A binder for this site on the DUF5648 domain-containing protein from Micromonosporaceae has to cover a tryptophan and a proline while accommodating the arginines, glutamines and backbone groups around them. Much of this mixed surface lies in loops. The binder here is a nanobody (VHH).

Target sequence: MLVPTGPVAAAPPPDPVNGTSLYQWWNAARGDYYAAGTEVGNLSAVQNGYAKLRVEGAVITSDTAGTVPLYLFWNPWRQDNYTTATQEGIQSAIAYGYQYVRVEGRVFTTQVAASVPLYTYWNAANADNLTVANPATMNEAVARGYVRVRLEGYVYPAT

Starting nanobody: QVQLVEYGGGSVQAGGYLRLSCVASGSISRFFIVGWYRQAPGKERELVASINRGGSTYYADSVKGRFTISRDNAKNTVYLQMNSLKPEDTAVYYCAARLSKRRFTDYWGQGTQVTVSS

The two are predicted to dock like this:
Amino acid sequence: MLVPTGPVAAAPPPDPVNGTSLYQWWNAARGDYYAAGTEVGNLSAVQNGYAKLRVEGAVITSDTAGTVPLYLFWNPWRQDNYTTATQEGIQSAIAYGYQYVRVEGRVFTTQVAASVPLYTYWNAANADNLTVANPATMNEAVARGYVRVRLEGYVYPAT
Amino acid sequence: QVQLVEYGGGSVQAGGYLRLSCVASGSISRFFIVGWYRQAPGKERELVASINRGGSTYYADSVKGRFTISRDNAKNTVYLQMNSLKPEDTAVYYCAARLSKRRFTDYWGQGTQVTVSS
């Protein structure tokens, strides 16, 4: 957090940000991963029979400079939750009949200190979107045939 | 390979009710998802209601509280109970099914007309 005080000062450090856990949830009957960063989202996961797996990282809860919303979309026919923060991801969700549900948190659009990438993975055989930042989840996903398809933004890592 | 046949369409006055049936040639208990779409003239098909293999249901906002989807696995039949019908519900209603999550191929019935007069 220390900023040099010389006559050509370095850019100030980013303001401290408030974050909350982005939880990964799984529903075997749906074959669906669901990333939730809100109390409402986590309650919805419990009510719809999802099992909590692990924390993916920490999403930002305030309207912090350099962050954008992480949107949740739902396709009732595919039974698929799809979380995305990029214009490409939003356009894909709309094109494939997903319906906007809520914002699950905010993510940085460029890497800030101590942040890690948040990715969308896709499994064509399971028709399932997966939003992931935790290396443990990434390793499991690759073993199950998911492939990385898009960078969504940056989050603070799970501890 | 799977056939879906819709029954129960017809004409009713606004405020009325209809029950649609979709009879499948195969066991519906194994379908990943089954449900009802509708298409009004000049509009794209929209998903109205669905029920997945685990019994969880979905309803479009325009029909919530008025329509109920259910199934009878022993008869391989899916029902759509349509109450408090409105002229806006006028459409061809299609039964649709997806047999597994891993396939994007949907099966469709030929459709049944529902007409709601004001």
């Amino acid at each position: 957090m220390l900023v040099p005080t010389g006559p050509v000062a370095a850019a100030p450090p980013p303001d401290p940000v408030n974050g909350t856990s982005l939880y990964q949830w799984w529903n075997a009957a749906r074959g669906d991963y669901y990333a939730a960063g809100t109390e409402v989202g986590n309650l919805s996961a419990v009510q719809n029979g999802y099992a909590k797996l692990r924390v993916e990282g920490a999403v930002i809860t305030s309207d912090t400079a350099g962050t954008v919303p992480l949107y949740l979309f739902w396709n009732p026919w595919r039974q698929d939750n799809y979380t995305t923060a990029t214009q490409e991801g939003i356009q894909s969700a709309i094109a494939y009949g997903y319906q906007y549900v809520r914002v699950e948190g905010r993510v940085f659009t460029t890497q800030v200190a101590a942040s890690v990438p948040l990715y969308t993975y896709w499994n064509a055989a399971n028709a399932d979107n997966l939003t992931v930042a935790n290396p443990a989840t990434m390793n499991e996903a690759v073993a199950r045939g998911y492939v990385r398809v898009r960078l969504e933004g940056y989050v603070y890592p799970a501890t | 390979q799977v056939q879906l046949v819709e029954y129960g369409g017809g004409s009713v006055q606004a405020g009325g009710y209809l029950r649609l049936s979709c009879v499948a040639s195969g066991s519906i208990s194994r379908f990943f998802i089954v449900g009802w779409y509708r298409q009004a003239p000049g509009k794209e098909r929209e998903l109205v209601a669905s029920i997945n293999r685990g019994g969880s249901t979905y309803y479009a906002d325009s029909v919530k509280g008025r329509f109920t989807i259910s199934r009878d696995n022993a008869k391989n039949t899916v029902y759509l109970q349509m109450n408090s019908l409105k002229p806006e519900d006028t459409a061809v209603y299609y039964c649709a099914a997806r047999l597994s999550k891993r396939r994007f191929t949907d099966y469709w019935g030929q459709g049944t007309q529902v007409t709601v007069s004001s």

Numbering runs sequentially along each chain, without an antibody scheme. All structures are modeled, and every effect on binding is an estimate that no experiment has checked. Each trial is compared with the parent sequence, the best design up to that point.

Trial 1 makes Y58A in CDR2, where the tyrosine rests against target P76 and hydrogen-bonds to target Q99. Predicted affinity is lower, and the binder's placement becomes uncertain. Alanine has neither ring nor hydroxyl, so it probably gives up both interactions.

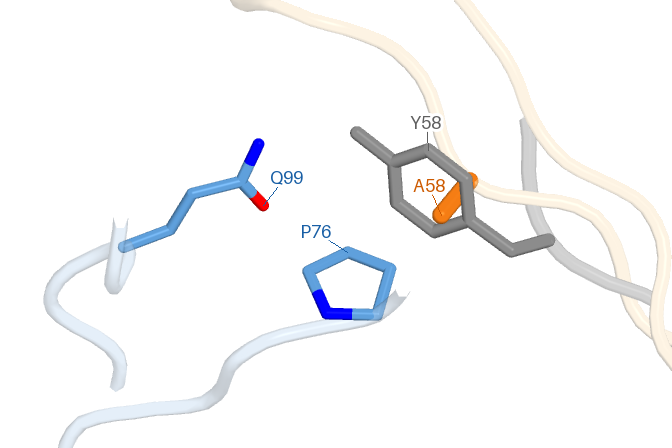
Y58A beside target P76 and Q99, with the old side chain gray, the new one orange and target residues blue. Throughout, dashed lines are the polar contacts of just the one model drawn; the text follows the consensus of the predictions, so the two can differ.

Trial 2 combines I33F and G35V in CDR1 with D106L in CDR3. I33 lies against target W77 and Q79, G35 grazes that tryptophan, and D106 hydrogen-bonds to it. By the model, this variant is far less likely to bind, and it has no reliable pose. Added bulk may crowd the tryptophan, and leucine cannot accept a hydrogen bond from its indole NH, but the effects cannot be separated.

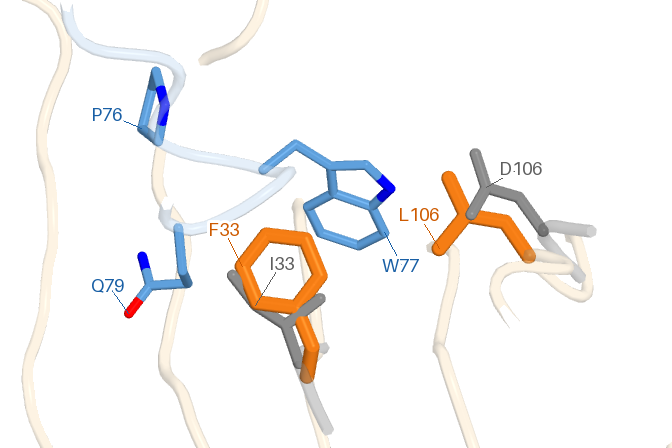
I33F and D106L overlaid on the parent pose, with target P76, W77 and Q79.

Trial 3 joins N52D and A97M to D106L. N52 in CDR2 hydrogen-bonds to target Q79, while A97 in CDR3 only brushes target W77, the partner of binder D106. Predicted affinity is much lower. No dependable complex emerges; the missing aspartate at 106 is again a suspect, though either other substitution could contribute.

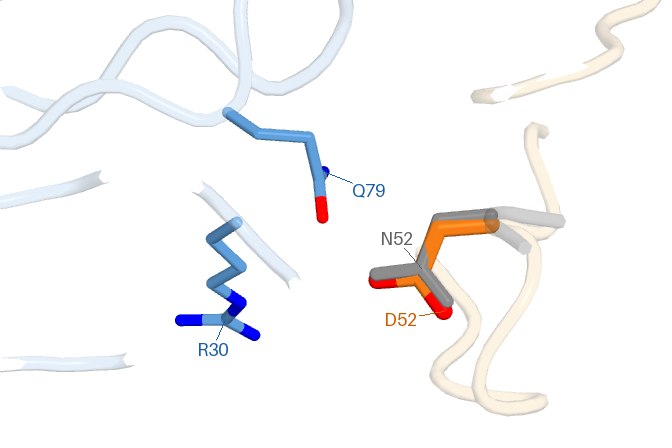
N52D overlaid on the parent pose, with target R30 and Q79.

Trial 4 introduces I33T, R98K and R102Y. Binder I33 and R98 both contact target W77, with R98 also near the like charge of target R78, and R102 in CDR3 touches target A125. The model makes binding far less likely and leaves the pose unresolved. Disturbing the packing around the tryptophan is one plausible cause.

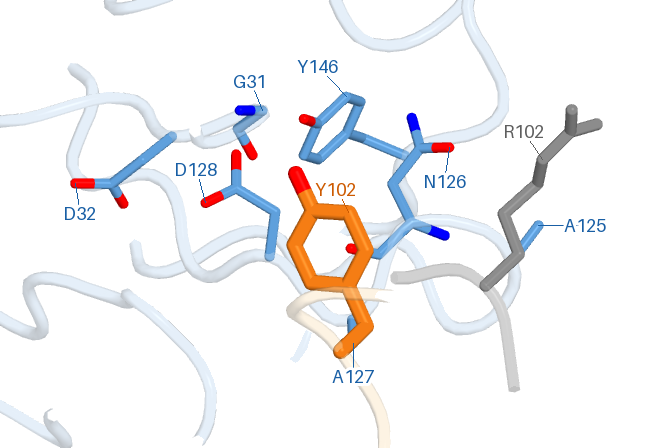
R102Y overlaid on the parent pose, near target G31, A125, N126 and D128.

Trial 5 makes G54Q in CDR2 with R102A and R103M in CDR3. Of the old residues, only R102 has a steady partner, target A125. Predicted affinity is higher, and this becomes the parent sequence. Q54 reaches target A29, A102 keeps the contact with A125, and M103 has no consistent partner in this model. Binder K101 gains a hydrogen bond to the backbone of target Q79 and leaves target D128. Shedding positive charge near an arginine-bearing surface may help, although no single substitution can take the credit.

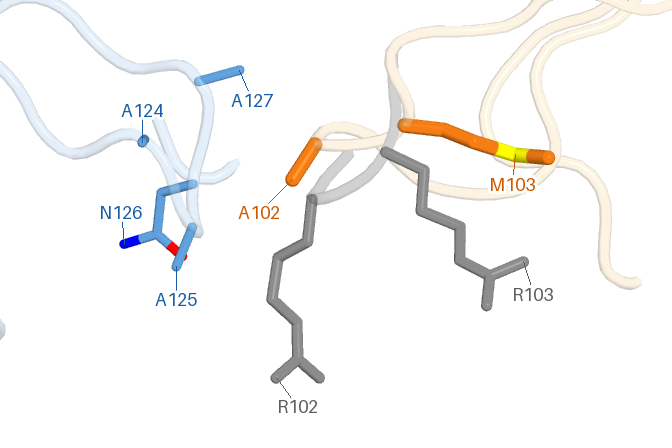
R102A and R103M beside target A124, A125, N126 and A127.

Trial 6 tests Y58I, replacing the tyrosine that meets target P76 and Q99. The variant is less likely to bind, by the model. Isoleucine packs against target W74 and P76 but offers Q99 no hydrogen bond, suggesting that nonpolar contact alone does not replace tyrosine.

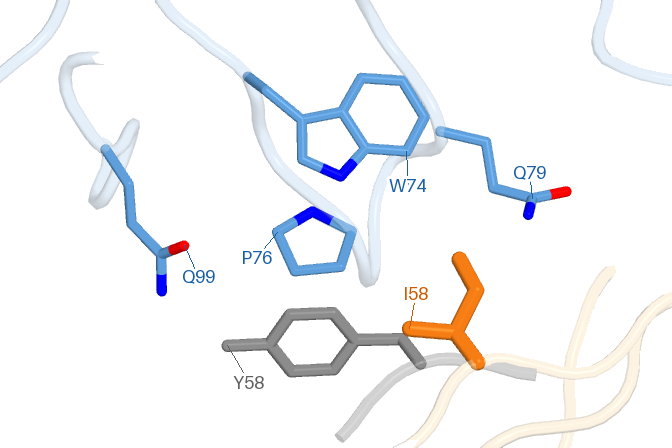
Y58I with target W74, P76, Q79 and Q99.

Trial 7 brings together F32Y, I33Y and A97S. In the parent sequence, F32 touches target Q79, I33 touches target W77 and Q79, and A97 skims W77. Predicted affinity falls sharply, with no trustworthy placement. A larger ring at 33 might not fit, but this trial does not isolate it.

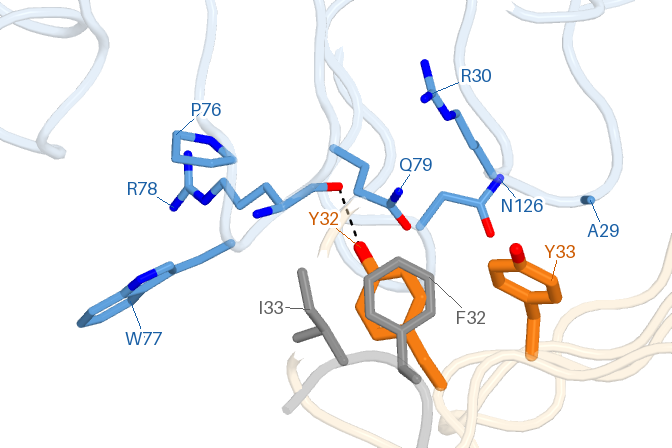
F32Y and I33Y near target R30, W77, R78 and Q79.

Trial 8 makes F32V, V34Y and D106S. F32 leans on target Q79, V34 scarcely reaches target W77, and D106 both packs against and hydrogen-bonds to that tryptophan. Binding is much less likely by the model, which settles on no clear pose. The shorter side chains at 32 and 106 may fall short of their partners, or tyrosine at 34 may distort the nanobody.

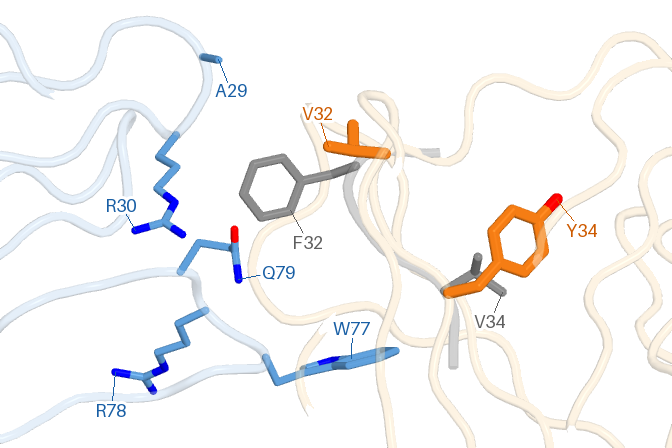
F32V and V34Y overlaid on the parent pose, near target R30, W77 and Q79.

Trial 9 makes Q54D, changing the glutamine that lies against target A29. Predicted affinity is lower. Aspartate holds no steady contact, perhaps because it is shorter and its charge is costly to remove from water beside an alanine.

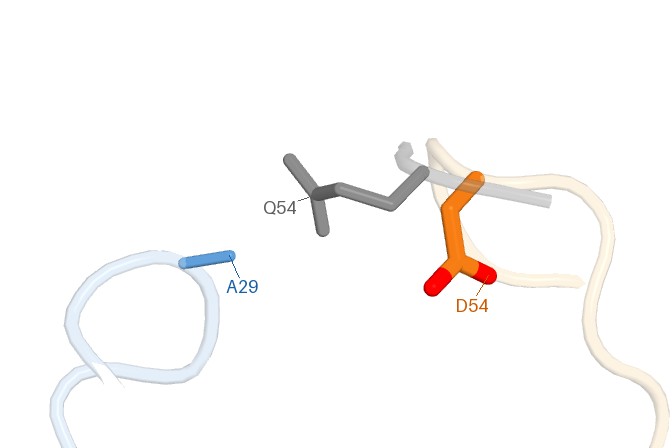
Q54D with target A29.

Trial 10 tests R98V in CDR3, where the arginine lies along target W77 and close to target R78. By the model, the variant is far less likely to bind and cannot be placed reliably. The long arginine side chain probably covers the indole in a way valine cannot, and that seems to outweigh any relief from charge repulsion.

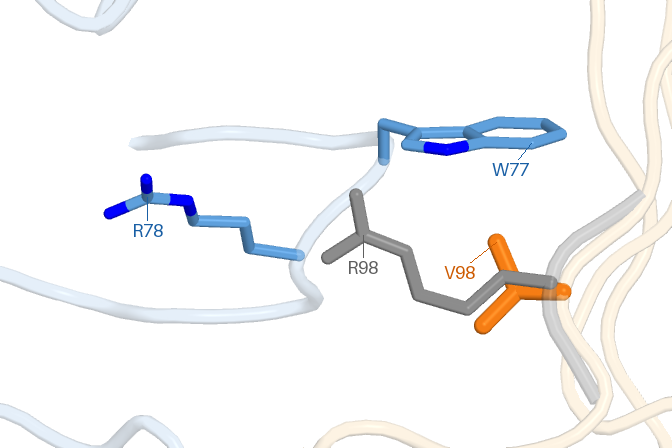
R98V overlaid on the parent pose, with target W77 and R78.

Trial 11 makes Y58K at the contact with target P76 and Q99. The result is a much lower predicted affinity and an uncertain pose. A flexible, charged lysine is probably a poor substitute for a flat aromatic face against proline.

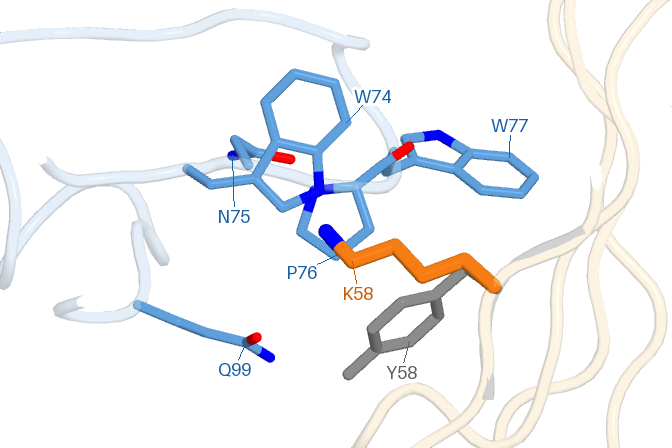
Y58K overlaid on the parent pose, near target W74, P76 and Q99.

Trial 12 takes I33Y alone, replacing the isoleucine against target W77 and Q79. Binding becomes far less likely by the model, with no well-defined complex. This substitution could therefore account for trial 7 by itself. Together with trial 2, it suggests too little room here for an aromatic ring.

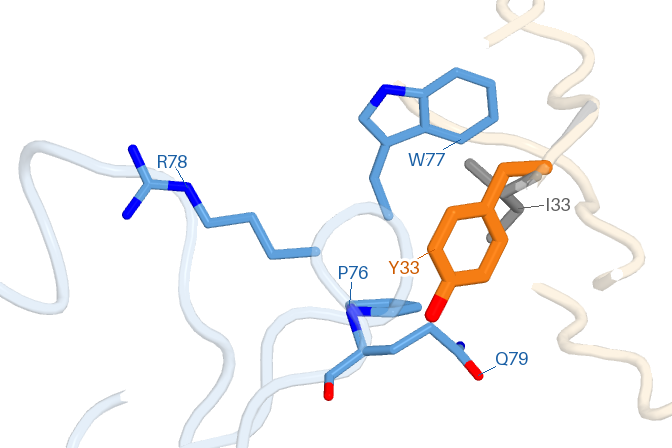
I33Y overlaid on the parent pose, with target P76, W77, R78 and Q79.

Trial 13 makes S50G in CDR2, where the serine sits against target W77. Predicted affinity is far lower, and the pose is no longer secure. Even this small deletion may leave a gap beside the indole, or glycine may loosen the binder's backbone.

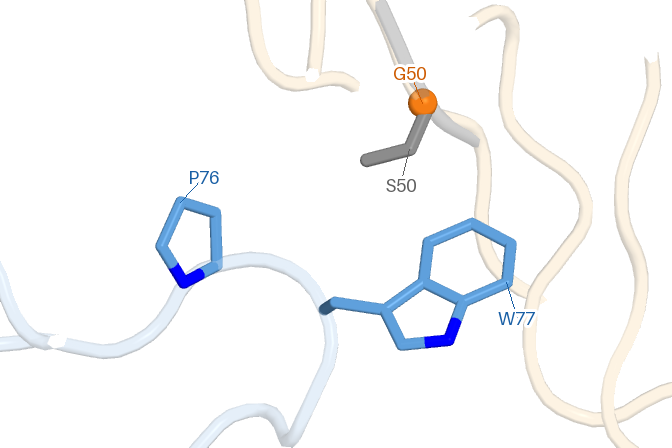
S50G overlaid on the parent pose, with target P76 and W77.

Trial 14 combines F32Y, G35A and Y58F. F32 contacts target Q79, G35 lies at the fringe of target W77, and Y58 meets target P76 and Q99. The model rates binding as much less likely and gives no firm placement. Phenylalanine lacks the hydroxyl that bonds to Q99, but added bulk at 32 or 35 could matter as much.

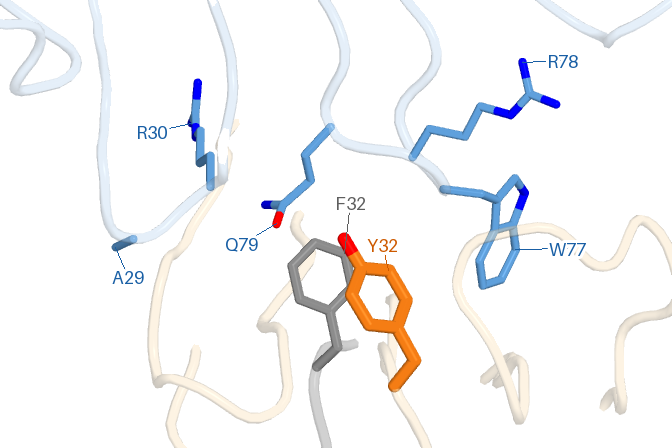
F32Y near target A29, R30, W77 and Q79.

Trial 15 makes N52T, replacing the asparagine that hydrogen-bonds to target Q79. The variant is more likely to bind, by the model, and becomes the parent sequence. Threonine packs against Q79, binder I33 loses its contact with that residue, and binder K101 gains a hydrogen bond to the backbone of target R78. A compact, branched side chain may fit well enough here to make the old hydrogen bond dispensable.

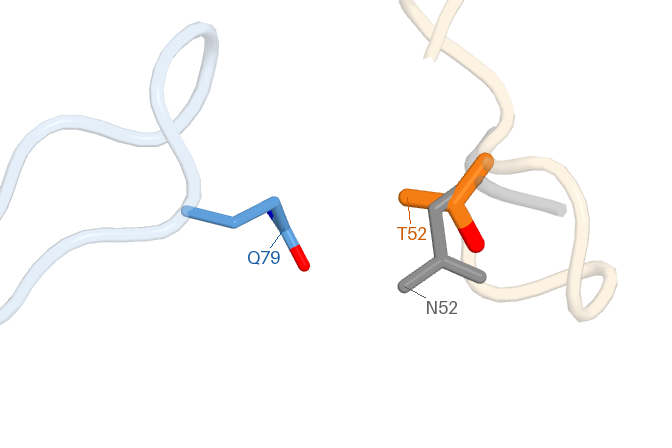
N52T with target Q79.

Trial 16 tests Y58Q, again changing the partner of target P76 and Q99. Predicted affinity drops steeply. Glutamine touches target W74 and P76 and hydrogen-bonds to W74, but no longer bonds to Q99. Losing the ring and its reach probably matters, though the contacts do not explain why the penalty is so large.

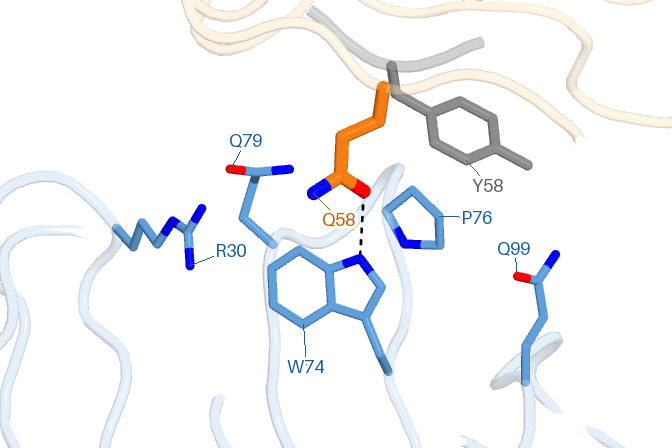
Y58Q near target W74, P76, Q79 and Q99.

Trial 17 makes F104G in CDR3, where the phenylalanine has only glancing contact with target A124. Predicted affinity is higher, and the substitution joins the parent sequence. Glycine has no steady partner, but binder A102 gains a backbone-to-backbone hydrogen bond with target A125, and binder F32 meets target R30. Binder K101 trades its bonds to the backbone of target R30, R78 and Q79 for one to that of target A28. The benefit appears indirect, perhaps because glycine lets CDR3 settle differently.

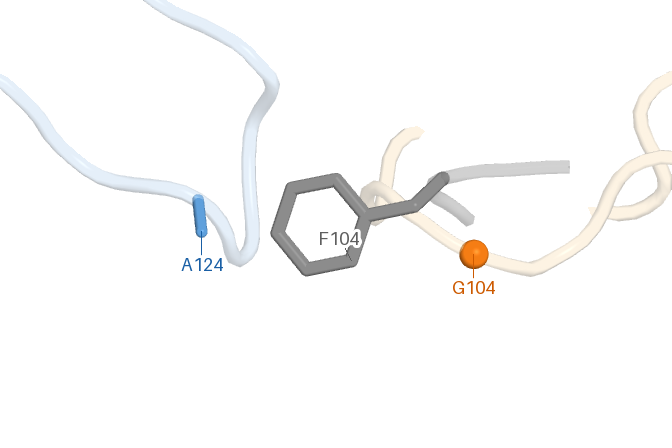
F104G with target A124.

Trial 18 combines A97M, K101I and D106M. A97 brushes target W77 and D106 hydrogen-bonds to it, while K101 bonds to the backbone of target A28 and lies against target G31 and N126. By the model, binding is far less likely, and no convincing pose remains. Nonpolar side chains at 101 and 106 cannot reproduce those hydrogen bonds, a likely cause that this combination does not isolate.

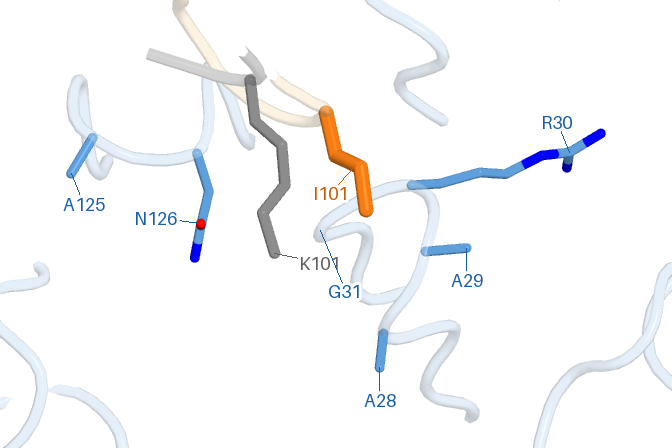
K101I overlaid on the parent pose, near target A28, G31 and N126.

The best design overall comes from trial 17 and carries N52T, G54Q, R102A, R103M and F104G. Its predicted affinity is far higher than that of the starting nanobody, and its interface is modeled with confidence.

Final sequence: QVQLVEYGGGSVQAGGYLRLSCVASGSISRFFIVGWYRQAPGKERELVASITRQGSTYYADSVKGRFTISRDNAKNTVYLQMNSLKPEDTAVYYCAARLSKAMGTDYWGQGTQVTVSS

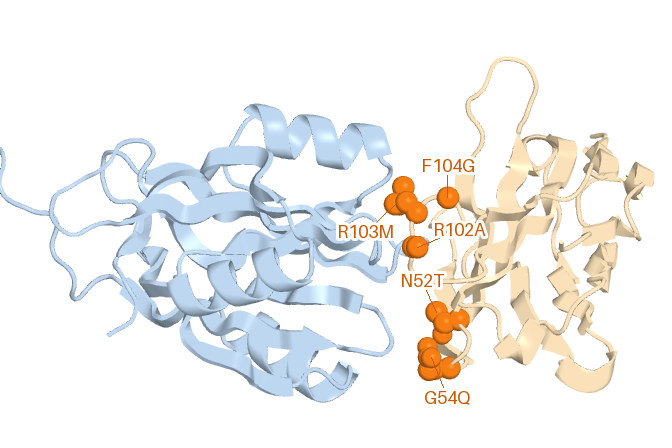
The final complex, with the target pale blue, the binder pale orange and side chains that differ from the start as orange spheres.

The predictions favor a close-fitting pocket for target W77, lined by binder I33, S50, A96 and R98 and framework residues Y37 and L47, with D106 accepting a hydrogen bond from the indole. Single substitutions support keeping the aliphatic isoleucine at 33, the small serine at 50 and the long arginine at 98. The case for D106, as for F32 and K101 outside the pocket, rests on modeled contacts and combined substitutions. At 58, tyrosine is preferred to every replacement tried, probably because it offers a ring to target P76 and a hydroxyl to target Q99.

Around this core, the model favors threonine at 52 against target Q79, glutamine over aspartate at 54, and glycine at 104. In the final complex, binder A102 and M103 pair their backbones with target A125 and A124, and the methionine side chain lies against target R78, W122, A124 and A127. The predictions argue against an aromatic ring at 33, trimming the side chains at 50 or 98, and replacing the tyrosine at 58.